Researcher: The target is a LytTR family DNA-binding protein from Limosilactobacillus, possibly just one domain of it. Its site combines an exposed strand edge with a neighbouring hydrophobic patch.

The target sequence is MNVNFSNILYISTTKFPHKLKIVTSNGQGEFSGDIKTIEQNYPLFFKASQSSLINLQNVETINTKKRLIKFSNNDYLKYSRSRSKELNNLYKSSQ

The starting minibinder, of 81 residues, is QEIRIRLRVEPDKDGDFNIQIEIEFRDDKGQTYRFRVSFRVKGVPKDESDMFATIRRNFYLLLAKLKEMIEIIEALASLLQ

Predicted starting complex, target first:
Amino acid sequence: MNVNFSNILYISTTKFPHKLKIVTSNGQGEFSGDIKTIEQNYPLFFKASQSSLINLQNVETINTKKRLIKFSNNDYLKYSRSRSKELNNLYKSSQ
Amino acid sequence: QEIRIRLRVEPDKDGDFNIQIEIEFRDDKGQTYRFRVSFRVKGVPKDESDMFATIRRNFYLLLAKLKEMIEIIEALASLLQ
């Protein structure tokens, strides 16, 4: 696959069933899909919760007390407690 | 199947322009893709000596944004098969 995903910050669910939100460094969009399908087709995204996939390369900071991931566009996503150890290990090694 | 591209251009107080590009695509299976970017470009200076250079730079910036938007839509389509 020659597609460059470096501009993607995260993909998350919306309040509408089967509609996902994508956020990039310079824009945002919506599309029909499910987190599970994208995770299966591109496992390099990190599943931060049942509702979100993130690109670890674009994480700015992680607040472990509140379990919040901050991205360069000042968006925040909460990650699940079960993902804390793997997220922090992968984030440290990507620094 | 349907493709829509919308361009909105709004001047600001400083004479620059806020530009929003929206692409909406709906395929034969009912899959929808909508992507928006917003950015600011420099307005034409009151001293017209640089007018065409400014227009050209803004046009190439617009093309670069469109190319990136199309690449994101292609990436999404690939992730959904």

How do they meet?

Modeller: The binder's third strand pairs with the target's, R34 and R36 making backbone hydrogen bonds to target E30 and Q28. The binder's helix covers target F5, I22, F31, I38 and Y42. All structures and effects here are computed predictions, not measurements. Each design modifies the template, meaning the best binder so far, and is compared with it.

Researcher: Does the binder with A75→F bind more poorly than the template, or more strongly?

Modeller: More strongly, by prediction, so it becomes the template. The helix alanine touches only target F5, whereas phenylalanine reaches target V3, I8, Y42 and F45. The ring probably fills hydrophobic space that a methyl group leaves empty.

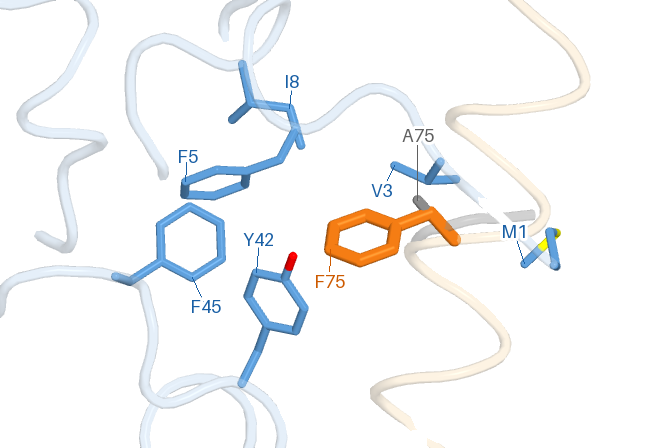
A75→F near target V3, I8, Y42 and F45, with the old side chain gray, the new one orange and the target's residues blue. Here and below, any dashes link polar atoms that lie close in one sampled model; a bond that most other predictions lack is treated as absent in the text.

Researcher: Does combining R34→H, F75→M and L79→Y cost affinity or add it?

Modeller: It costs a great deal of predicted affinity. Histidine keeps the backbone bond to target E30 but loses arginine's salt bridge. Methionine retains only target I8 among the ring's partners, while tyrosine keeps leucine's contacts. Binder F35 also loses some packing, and no single replacement can be blamed.

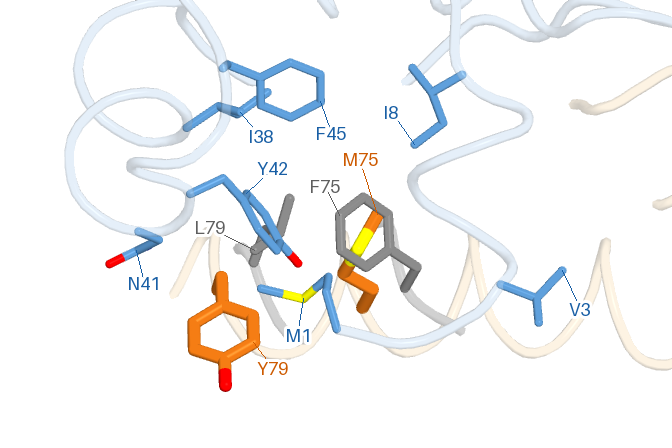
L79→Y and F75→M near target I8, N41 and Y42.

Researcher: How would you characterise the impact of V37→A, S38→R and E71→H?

Modeller: The modelled bound state is essentially unaltered, so the template stays. Alanine loosens the strand's contact with target N26 and G27, while R38 gains a backbone bond to N26, possibly compensating. Helix position 71 only grazes the target either way.

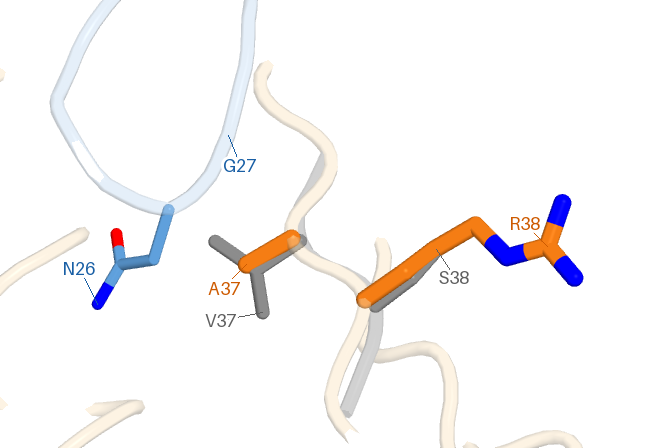
V37→A and S38→R beside target N26 and G27.

Researcher: Does binding get worse or better with S78→Y?

Modeller: Neither, in the prediction. The helix serine has no lasting target contact. Tyrosine reaches target M1, but binder L79 loses its packing against target N41. A contact with a chain end may be worth little.

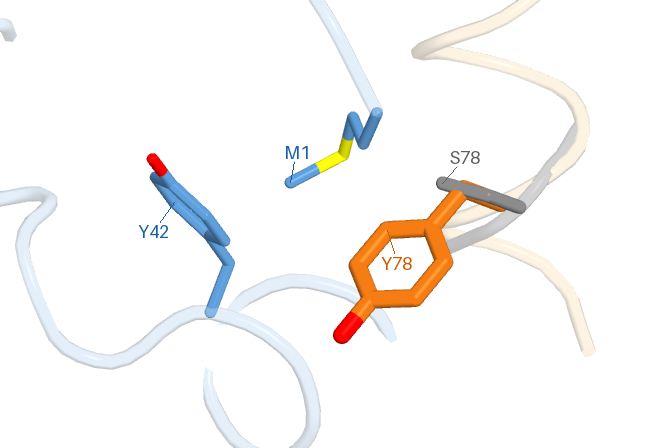
S78→Y with target M1 and Y42.

Researcher: Is F35→V an upgrade over the template?

Modeller: No, it is a large predicted downgrade. The strand phenylalanine lies across target I22, T24 and G27 to G29, whereas valine just brushes Q28 and G29. Glycines leave room for a broad ring against the backbone, and valine is probably too short to cover that surface.

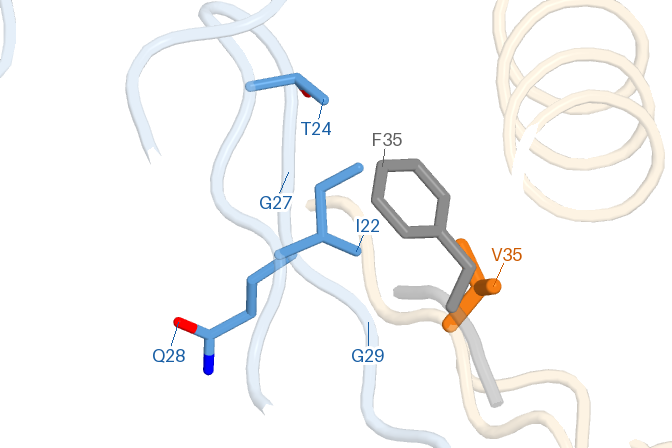
F35→V with target I22, T24 and G27 to G29.

Researcher: Would a colleague be right to expect weaker binding from R36→N?

Modeller: No, predicted binding is comparable. Both residues make the backbone bond to target Q28, which needs no arginine side chain. Binder K65 gains a hydrogen bond to target N26, without evident benefit.

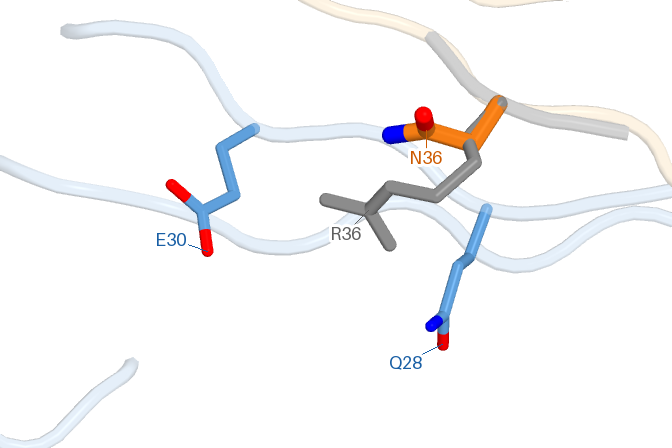
R36→N beside target Q28 and E30.

Researcher: Is affinity lost or gained with F35→Q, R36→T and F59→R?

Modeller: Much is lost in the prediction, and the binder docks differently. Q35 leaves the ring's site and hydrogen-bonds to the backbone of target S32, while T36 lacks the bond to target Q28. Helix position 59 stays out of contact. The strand pairing seems disrupted, though this design cannot isolate the cause.

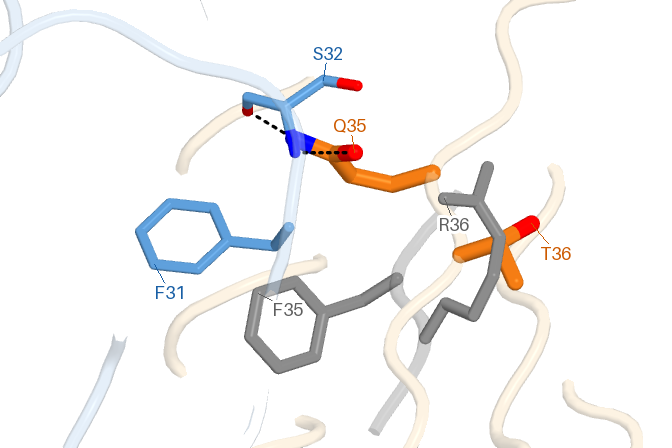
F35→Q and R36→T near target F31 and S32, with the old binder laid onto the new pose.

Researcher: What does L79→F do to the bound state?

Modeller: It is predicted to destabilise it greatly. The helix leucine touches target N41 and Y42, with its backbone hydrogen-bonded to N41. Phenylalanine keeps Y42 and reaches target F31 and I38, but loses N41. The ring may fit awkwardly, although the contacts don't fully explain so large a loss.

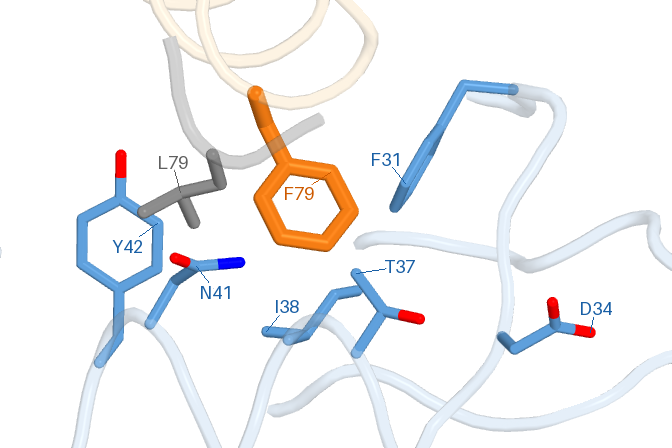
L79→F among target F31, I38, N41 and Y42.

Researcher: Is binding worse or better with V37→I?

Modeller: Most likely neither, as modelled. Both branched side chains rest against target N26 and G27, so the extra carbon finds no new partner. Binder S38 gains a backbone bond to N26, but the template stays.

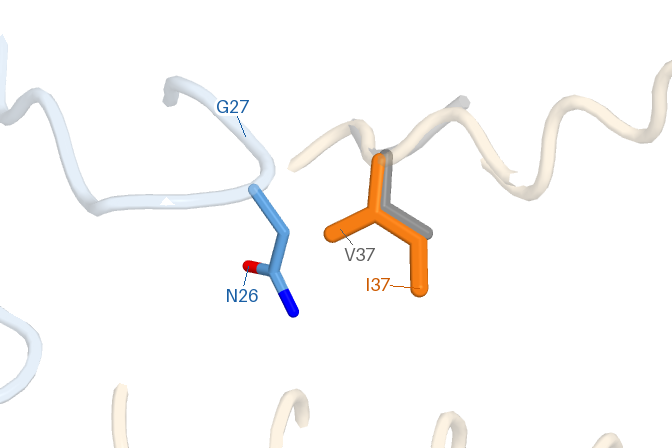
V37→I beside target N26 and G27.

Researcher: Are S38→R, R40→S and I72→L together an upgrade?

Modeller: Yes, a predicted upgrade, and all three enter the template. In the helix, position 72 keeps target I8 and trades polar T24 for hydrophobic I22. Position 38 still only grazes target N26, and position 40 stays out of contact. Binder Q31 and T32 now engage target S32, with T32 extending the backbone pairing, though binder V37, F75 and L79 shed some contacts. Better packing and longer pairing may both help, but no replacement can be credited alone.

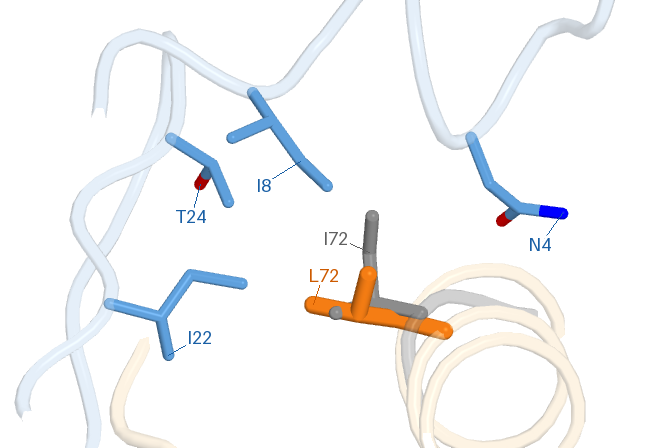
I72→L with target I8, I22 and T24.

Researcher: Is it true that R36→L, L72→S and L80→R together bind more poorly than this template?

Modeller: Yes, far more poorly by prediction. L36 keeps the backbone bond to target Q28, but S72 gives up target I8 and I22. R80 leaves target F31, G33 and I38 to bond with the backbone of S32, which binder T32 releases. Putting polar groups in place of two helix leucines plausibly spoils the hydrophobic contact.

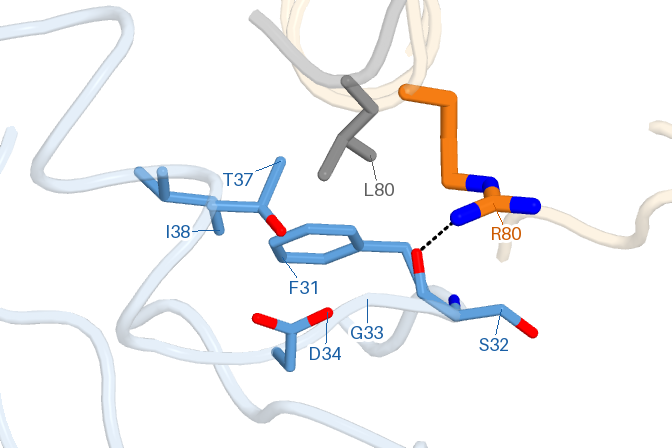
L80→R with target F31, S32, G33 and I38.

Researcher: Does F35→Q alone lose affinity or gain it?

Modeller: It loses much of its predicted affinity, and the pose changes. In this template the ring's steady partner is target Q28. Glutamine instead meets target F31 and S32, bonding to the latter's backbone. This suggests that the ring helps hold the strand in register.

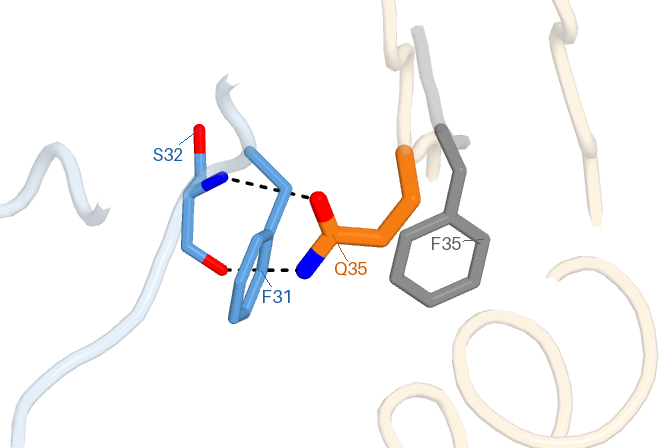
F35→Q near target F31 and S32, with the old binder laid onto the new pose.

Researcher: How would you describe the impact of F75→L?

Modeller: The modelled bound state is destabilised. Here phenylalanine touches target N2, N4, F5, I8 and Y42, while leucine keeps only N4. Being hydrophobic is apparently not enough without the ring's reach.

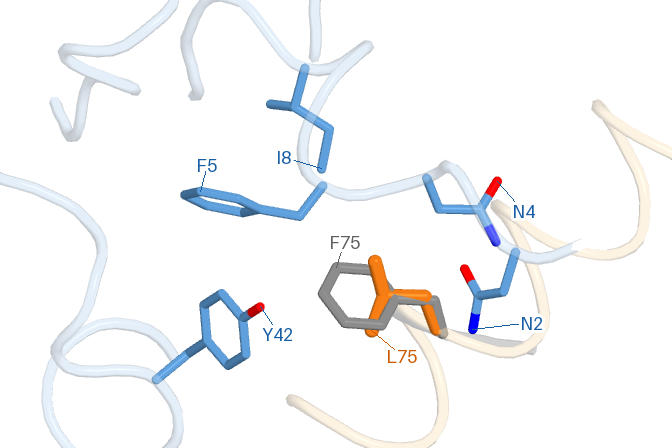
F75→L with target N2, N4, F5, I8 and Y42.

Researcher: Does binding get worse or better with Q31→L, F35→A and E71→T?

Modeller: Much worse, the prediction says. L31 and A35 have only glancing contact with their predecessors' partners, target S32 and Q28 respectively, and binder T32 loses its bonds to S32. T71 gains target N2 and V3. The result fits the other losses of F35, without isolating that replacement.

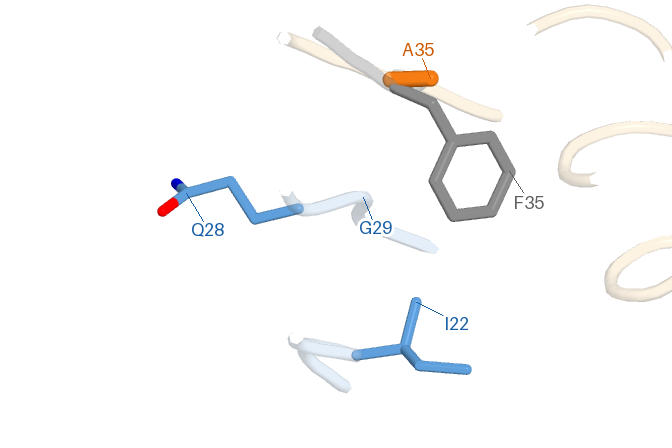
F35→A with target I22, Q28 and G29.

Researcher: Is Y33→K an upgrade?

Modeller: No, it is a large predicted downgrade. The strand tyrosine rests against target F31, while with lysine the binder has no reliably predicted placement. A flexible, charged chain is probably a poor substitute for that contact between rings.

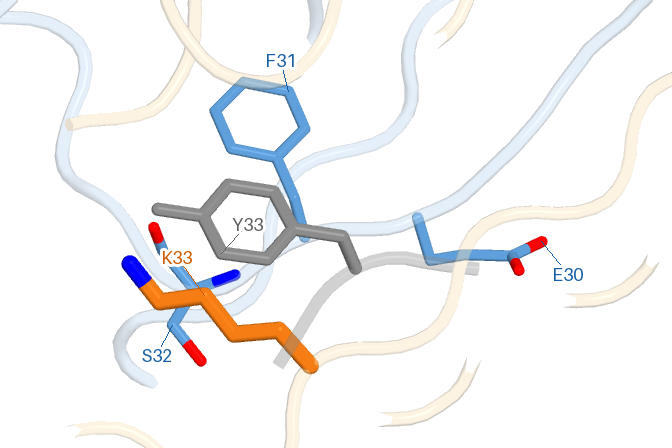
Y33→K near target E30, F31 and S32, with the variant laid onto the earlier design's pose.

Researcher: Should we expect poorer binding from V41→Q?

Modeller: No, computed binding is comparable. Neither side chain at this strand position makes lasting contact with the target, which probably explains the tolerance.

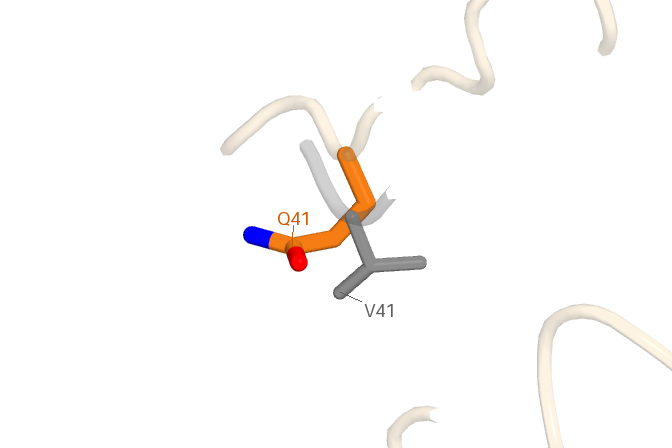
V41→Q, with no target residue close enough to be drawn.

Researcher: What happens to affinity with F75→L, L76→V and L80→Q?

Modeller: Predicted affinity falls sharply, and the pose shifts. L75 finds target V3, F5, I8 and I22 but misses Y42, and V76 keeps target F31 but loses I22. Q80 gives up target G33 and I38 and bonds to the backbone of S32, which binder T32 releases. The loss exceeds that from F75→L alone, suggesting that shrinking position 76, making position 80 polar, or both, adds harm.

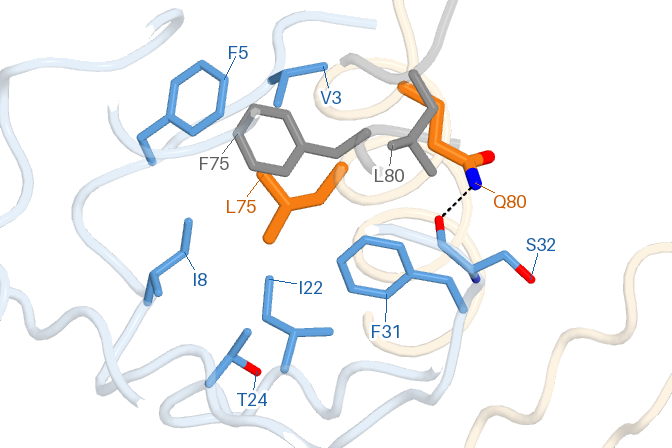
F75→L and L80→Q near target F5, I8, I22, F31 and S32, with the old binder laid onto the new pose.

Researcher: How does S78→Y affect the bound state of the current template?

Modeller: It is about unchanged in the prediction. Neither serine nor tyrosine holds a target contact here. Binder L79 gains target I38 while binder L80 loses target G33, and the template stays.

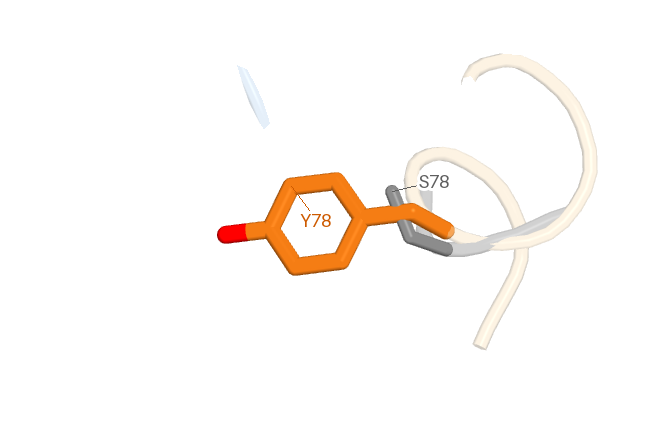
S78→Y, with no target residue close enough to be drawn.

Researcher: Which design is best overall?

Modeller: The one carrying A75→F, S38→R, R40→S and I72→L. It is predicted to bind far better than the starting design, with a confidently modelled interface.

Its sequence is QEIRIRLRVEPDKDGDFNIQIEIEFRDDKGQTYRFRVRFSVKGVPKDESDMFATIRRNFYLLLAKLKEMIELIEFLASLLQ

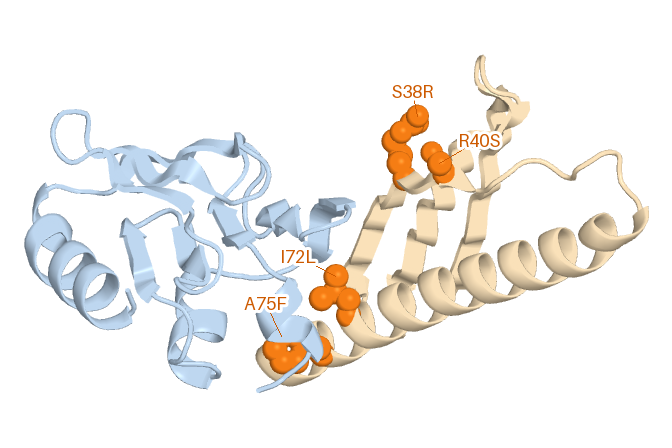
The whole final complex, with the target pale blue, the binder pale orange and side chains that differ from the start as orange spheres.

Researcher: What does this target want from a binder?

Modeller: The predictions favor a strand whose positions 32, 34 and 36 pair with the backbone of target S32, E30 and Q28. Between them, they favor aromatic side chains: Y33 against target F31, and F35 by target Q28.

On the helix, they favor a large ring at 75, reaching target F5, I8 and Y42, and leucine at 79 beside target N41 and Y42. The best design also has leucines at 72, 76 and 80 covering target I8, I22, F31 and I38, though those positions change only in combinations. Binder positions 36, 37, 41 and 78 tolerate some variation.

The predictions argue against small or polar residues at 35, lysine at 33, smaller side chains at 75 and phenylalanine at 79. Combinations that make the helix's hydrophobic face polar also fare badly, even when they add a hydrogen bond.